Mutating a minibinder against methionine synthase

A histidine in a loop, flanked by helices, was the most distinctive residue of this site on bacterial methionine synthase. In the natural enzyme, this domain holds the vitamin B12 cofactor.

Target sequence: MATPLNVLLADLMEEEVIEGVRQMLSEGLNPQEIFAELQKGMTEVGERYQGGEYFLPEMLMAADIFKTASGLIQEKVKVESGPKLARMVLGTVAGDIHDIGKNIVSLIFSSNGFEVIDIGVDVPPERFVAAVKEYRPQLVGLSCLLTVAFDAMKATVEVLERAGLRQDVKILIGGGSVTEETCQYVGADRYCPDAPAGVRIAKEVLGI

Starting binder, 79 residues in four helices: SRRKREFAFAVQLLANPEINDKLDNLFQRLLANEDVARTVREFFETLDFLRDEYGLTEEQLAIVHRLFFDIVEKFWLKL

In silico complex, binder last:
């Protein structure tokens, strides 16, 4: 029996992970299921770290393997996508480099017919404005983990407003510390507790 | 490639026990969601420490900053 992808990743077996992902994609397996297997491996890595078996170097290795492997999945999804329902500009706000697993969010939205333009982490408000002008998305996704960065999220909404763009987009927010109260404070349209809920909420706010 | 060089630098840096212990402590506190705002501020103070005590350049400090929070991003959702 072939070793499961999650076990290969947890054991930091880079070449075997990459080969396994390519094989599963070539066999037509659901990209979301392949990604879920990689996520299981990352969870185990995190548990080994918390249990003292792994240390920071192993965490760096796992993150690198995960990034390479998820990139293969994302490229396959991008190539196979049909007409798009809507476009989303996605980023983590200034002063915050955490995201709610942008690879997870991007994959799930892309798999559900959204075009995701990921502009990165620690993104100043002006770069969100530039992206909205350039790509004319229906959605802007703001990710924030740190409560000290809630003001940066608010500033991003305010800069979009001052640029005359607020009415052009629906602003969704997410992240581990984000709540409904956060949504009201920053002036966003909706709070998304996870990526699948985000897709449902996105369709709801766009009436699709 | 740039990514490979950055990882090689990070691995070499973490071989220093004092640096590894400081960064590991910060990472564990972030994963445990312990006083996150203070922990992030202490991370930036640790960058100053690396500059002052180990002579890291601004480019090297940017690599530390980027890679540290790259792993925070990858693992936070599981907590």
């Amino acid at each position: 029996m072939a070793t499961p992808l999650n076990v290969l990743l947890a054991d930091l077996m880079e070449e075997e992970v990459i080969e396994g992902v390519r094989q599963m994609l070539s066999e037509g397996l659901n990209p979301q299921e392949i990604f879920a297997e990689l996520q299981k491996g990352m969870t185990e890595v995190g548990e080994r770290y918390q249990g003292g078996e792994y240390f920071l170097p192993e965490m760096l290795m796992a993150a690198d393997i995960f990034k390479t492997a998820s990139g293969l999945i994302q490229e396959k999804v991008k190539v196979e996508s049909g007409p798009k329902l809507a476009r989303m500009v996605l980023g983590t706000v200034a002063g915050d480099i955490h995201d709610i697993g942008k690879n997870i969010v991007s994959l799930i939205f892309s798999s559900n017919g959204f075009e995701v333009i990921d502009i990165g982490v620690d993104v100043p408000p002006e770069r969100f404005v530039a992206a909205v002008k350039e790509y004319r998305p229906q959605l802007v996704g703001l990710s924030c983990l740190l409560t000290v960065a809630f003001d940066a999220m608010k500033a991003t909404v305010e800069v979009l407003e001052r640029a005359g763009l607020r009415q052009d987009v629906k602003i969704l927010i997410g992240g581990g510390s984000v709540t409904e109260e956060t949504c009201q404070y920053v002036g966003a349209d909706r709070y998304c507790p996870d990526a699948p809920a985000g897709v449902r909420i996105a369709k709801e706010v766009l009436g699709i | 490639s740039r990514r490979k060089r950055e990882f090689a630098f990070a691995v070499q840096l973490l071989a220093n026990p004092e640096i590894n212990d400081k960064l590991d402590n910060l990472f564990q506190r972030l994963l445990a969601n312990e006083d996150v705002a203070r922990t992030v501020r202490e991370f930036f103070e640790t960058l100053d420490f690396l500059r002052d005590e180990y002579g890291l350049t601004e480019e090297q400090l940017a690599i530390v900053h980027r890679l540290f929070f790259d792993i925070v991003e990858k693992f936070w959702l599981k907590l």

All structures and effects on binding described here came from a prediction model, and none was measured at the bench.

Trial 1 made R3Y in binder helix 1, where Arg3 formed a salt bridge with target Asp64 and lay against Lys67. The variant was a poorer predicted binder than the start. It could not be placed reliably on the target, plausibly because tyrosine had no positive charge to pair with Asp64.

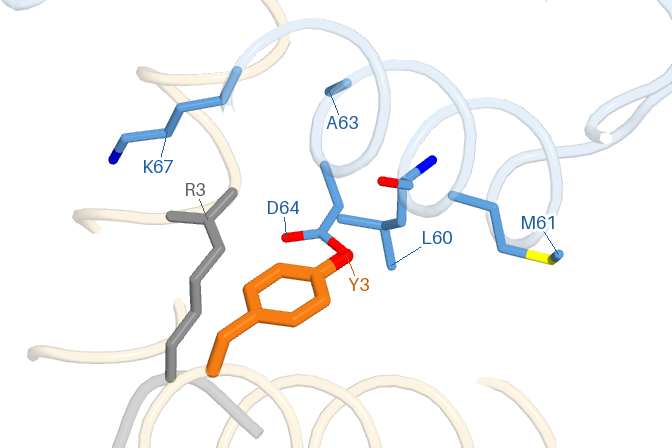
R3Y laid onto the earlier pose, with the old side chain gray, the new one orange and target residues, including Asp64 and Lys67, blue. The close-ups each come from a single predicted structure, whose polar contacts are dashed; some don't hold up in repeat predictions, and the text doesn't count them.

Trial 2 replaced the same salt-bridging arginine with isoleucine, R3I. This gave a poorer predicted binder than the start, with no dependable pose. That neither an aromatic nor an aliphatic residue could stand in suggested that the charge mattered.

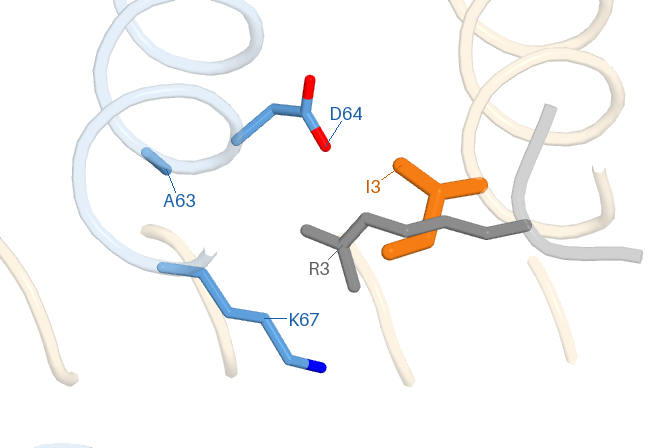
R3I beside target Ala63, Asp64 and Lys67.

Trial 3, W76N, changed a helix 4 tryptophan that rested on target His98 and Leu145. The result was a poorer predicted binder than the start. Its placement was uncertain, and the small, polar asparagine probably could not cover these loop residues as the broad ring had.

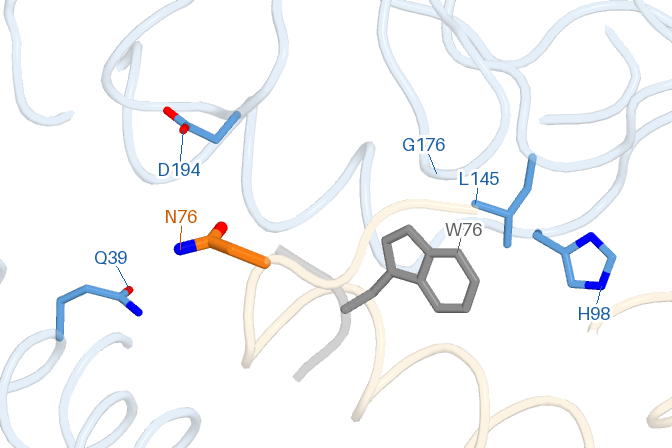
W76N near target His98, Leu145 and Gly176.

Trial 4 introduced N20L in helix 2, where Asn20 only grazed target Leu56. Compared with the start, it was a poorer predicted binder. No clear binding arrangement emerged, and so faint an original contact did not explain why.

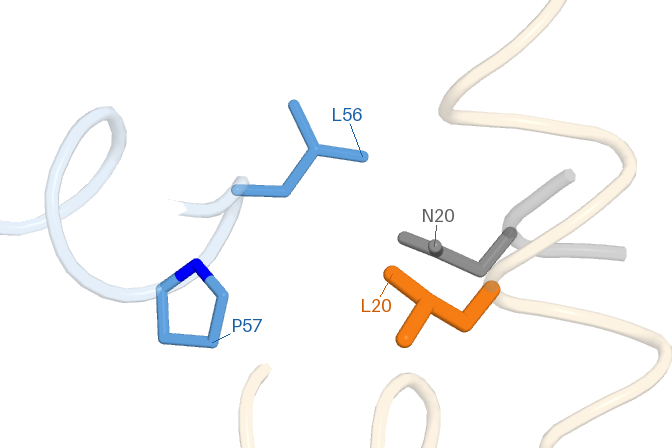
N20L beside target Leu56 and Pro57.

Trial 5 made V36T in helix 3, at a valine without lasting target contact. The start remained the better predicted binder. The variant had no reliable pose; the contacts offered no reason, though a hydroxyl may have disturbed the binder's own packing.

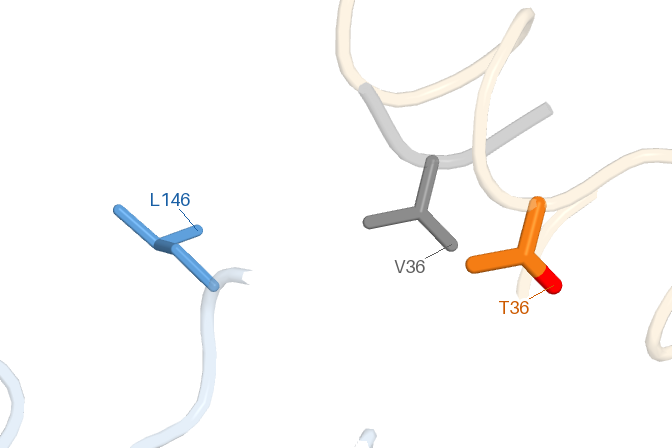
V36T with target Leu146.

Trial 6, F75L, altered a helix 4 phenylalanine seated among target Met42, Val45, Gly46 and Met59. It yielded a poorer predicted binder than the start. The complex was poorly defined, perhaps because leucine matched this hydrophobic patch less well than a flat ring.

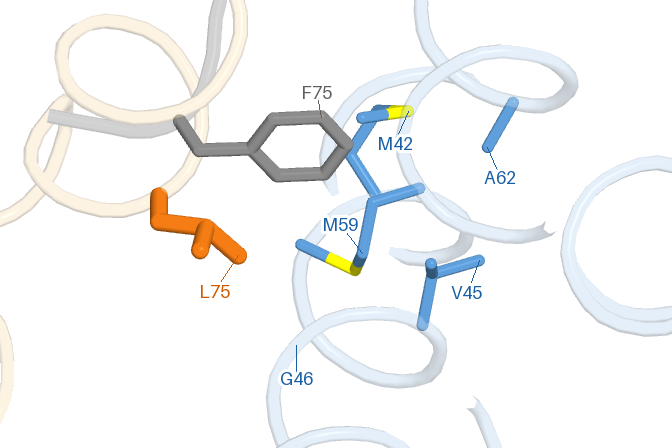
F75L among target Met42, Val45, Gly46 and Met59.

Trial 7 put valine on the same patch, F75V. This too was a poorer predicted binder than the start, and its position was unresolved. The short, branched side chain probably could not reach the surface that phenylalanine covered.

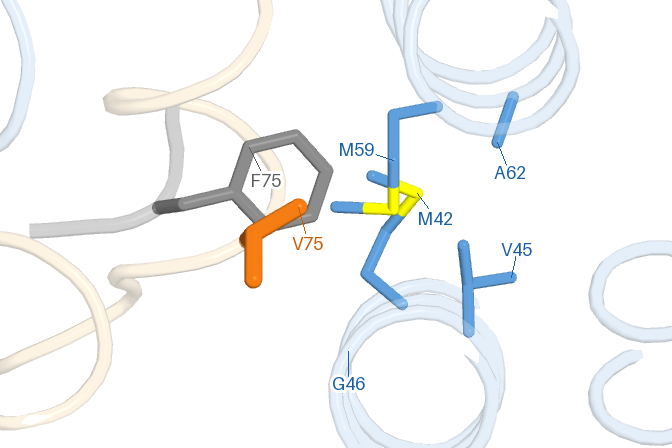
F75V facing target Met42, Val45 and Met59.

Trial 8 made F27W in helix 2, where Phe27 pressed against target Tyr49, Leu56 and Met59. The mutation produced a poorer predicted binder than the start. No trustworthy contacts could be read, but the larger ring may have been hard to fit between those residues.

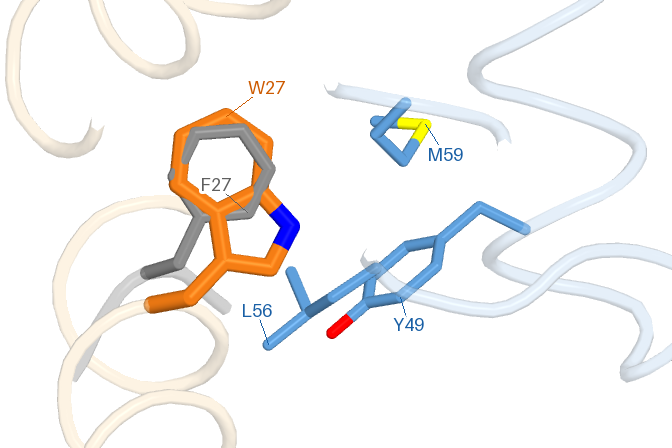
F27W with target Tyr49, Leu56 and Met59.

Trial 9, F75W, enlarged the ring lying on target Met42, Val45, Gly46 and Met59. It was a poorer predicted binder than the start, which remained the running best. The pose was again uncertain. With smaller and larger replacements both losing, the patch seemed to favor the particular size and shape of phenylalanine.

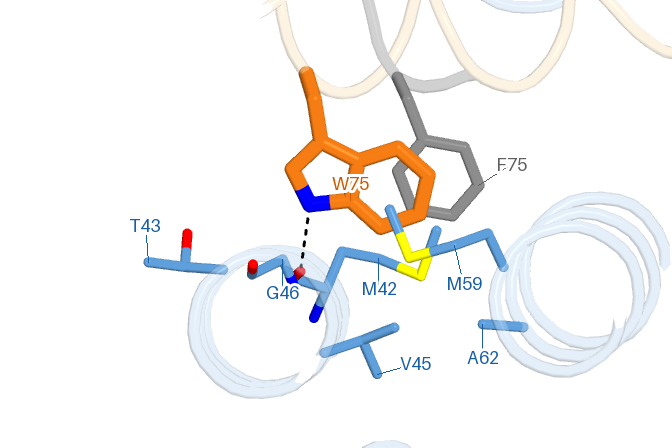
F75W near target Met42, Val45, Gly46 and Met59.

Trial 10 made I71A in helix 4, trimming an isoleucine that touched target Met59 and Leu60. The variant was a better predicted binder and became the running best. Ala71 kept only the Leu60 contact, and the binder shifted on the target. Removing bulk may have let the helix settle more comfortably.

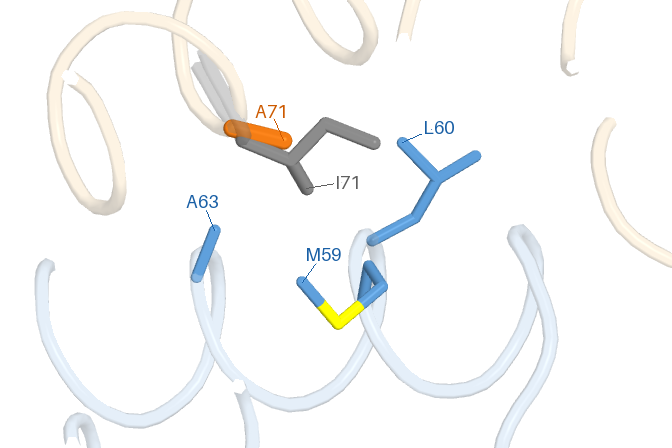
I71A by target Met59, Leu60 and Ala63, with the old binder laid onto the new pose.

Trial 11 added K74V to the I71A design, in which Lys74 of helix 4 lay against target Met42, Ala63, Phe66 and Lys67. A better predicted binder resulted, and both mutations were carried forward. Val74 touched target Met42, Ala63, Phe66 and Ile100, while binder Glu73 gained contact with target His98 and Leu145. Valine likely suited these nonpolar surroundings better than a positive charge held near another lysine.

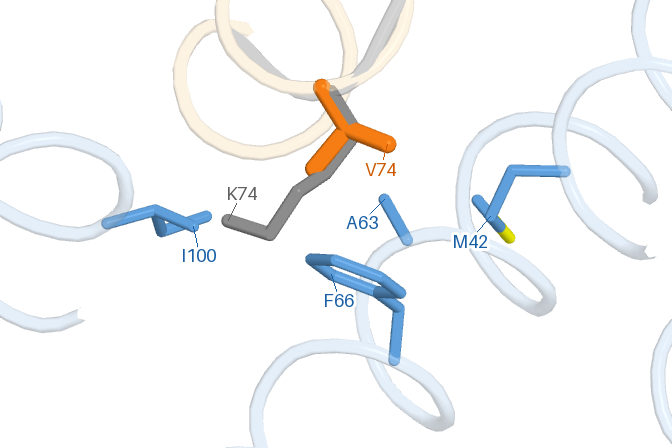
K74V among target Met42, Ala63, Phe66 and Ile100, with the old binder laid onto the new pose.

Trial 12, L79Q, changed the binder's terminal residue, which had no consistent partner on the target. As a predicted binder it was about level with the running best, and leucine was retained. Gln79 found no partner either, which fitted the neutral result, although binder Glu73 lost touch with target His98.

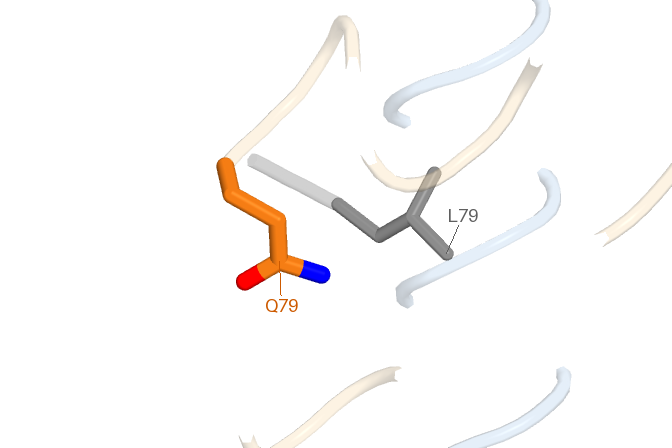
L79Q with the old binder laid onto the new pose and no target residue near enough to draw.

Trial 13 made E73F in helix 4. Glu73 touched target His98, Ile100 and Leu145 and hydrogen bonded to the backbone of Ile100 and Gly101, but sat near the negative Asp99. The variant was a poorer predicted binder than the running best. Phe73 still met His98 and Leu145 but made no hydrogen bonds, a loss that apparently outweighed any relief from charge repulsion.

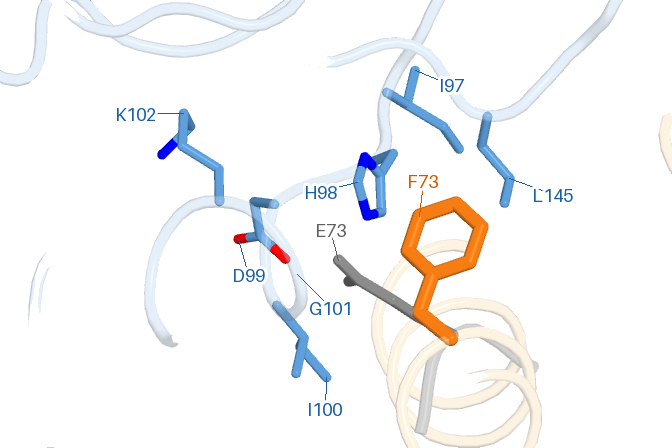
E73F beside target His98, Asp99, Ile100, Gly101 and Leu145.

Trial 14, D70H, replaced a helix 4 aspartate that formed a salt bridge with target Lys67, touched Ile100 and also lay near Asp99. Against the running best, this was a poorer predicted binder. His70 retained only the Ile100 contact, suggesting that the salt bridge was worth more than the nearby like charge cost.

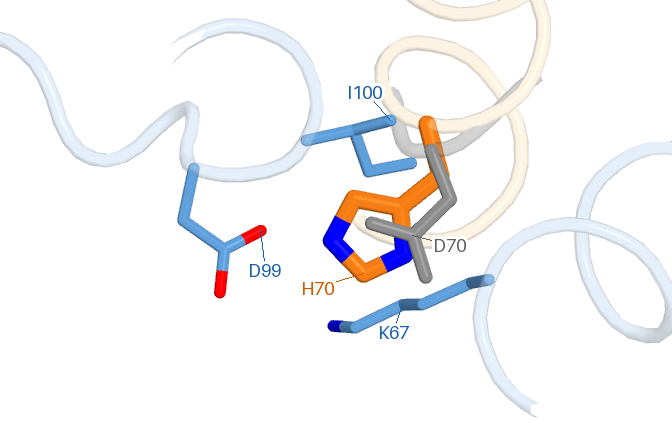
D70H with target Lys67, Asp99 and Ile100.

Trial 15 made Q28R in helix 2, where Gln28 leaned on target Tyr49. The variant was a comparable predicted binder to the running best and was not kept. Arg28 held that contact and added a hydrogen bond to Tyr49, while binder Leu79 reached target Val105. The new bond may have done little more than replace bonds to water.

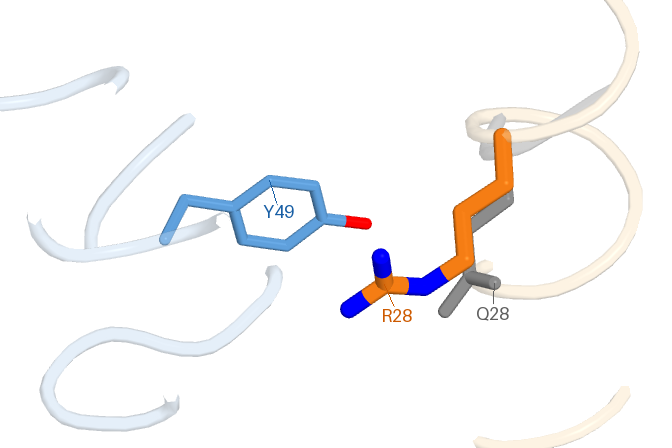
Q28R next to target Tyr49.

Trial 16 introduced V40E in helix 3, where Val40 just brushed target Leu146. This was a far better predicted binder than the running best and replaced it. Glu40 lay against target Leu146 and Thr147, hydrogen bonding to the Thr147 side chain and the backbone of Thr147 and Val148. The longer side chain probably let a carboxylate cap the exposed amides at the start of that target helix. Elsewhere, binder Asp24 gained packing against target Tyr49, and Leu79 against target Phe35. Binder Asp70 was no longer close to target Asp99, and Glu73 lost its contact with target His98.

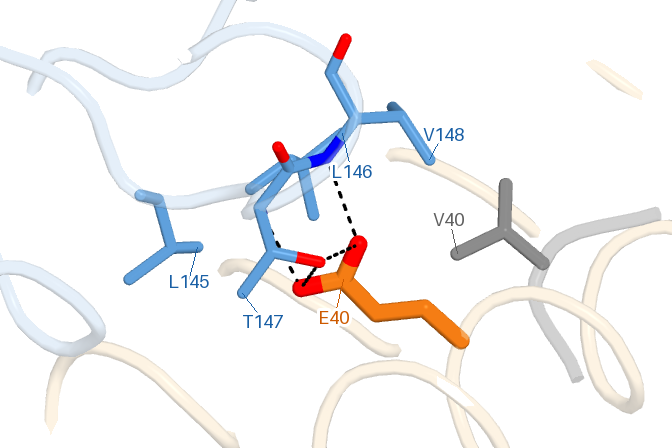
V40E beside target Leu145, Leu146, Thr147 and Val148.

The best design overall carried V40E, I71A and K74V. It was a far better predicted binder than the start, with a confidently modelled interface.

Final sequence: SRRKREFAFAVQLLANPEINDKLDNLFQRLLANEDVARTEREFFETLDFLRDEYGLTEEQLAIVHRLFFDAVEVFWLKL

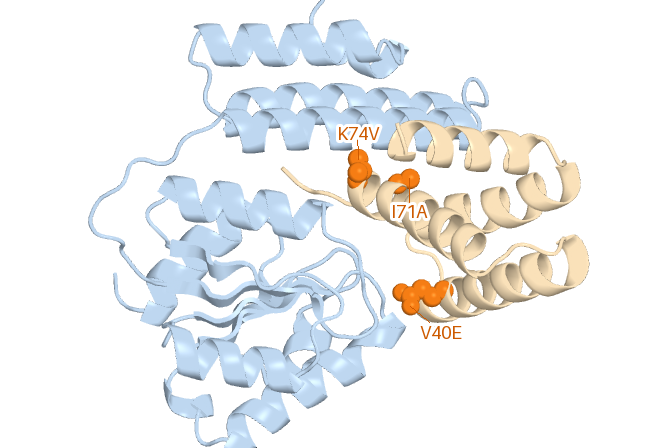
The final complex, with the target pale blue, the binder pale orange and the side chains that differ from the start as orange spheres.

Along the target's helices, the predictions favored nonpolar side chains of well-matched size: binder Phe75 on Met42, Val45 and Met59, binder Phe27 on Tyr49, Leu56 and Met59, a small alanine at 71 and valine at 74. Around this core they favored Trp76 against target Leu145, and charged residues with definite partners. Binder Glu40 and Glu73 bonded to the target backbone, while Arg3 and Asp70 paired with target Asp64 and Lys67, respectively.

The changes to avoid were resizing either phenylalanine, shrinking Trp76 to a polar residue, and giving up those salt bridges or backbone bonds, even to remove a nearby like charge. Leucine at binder position 20 and threonine at 36 were also disfavored, for less clear reasons, whereas the mutations tried at 28 and 79 made little predicted difference.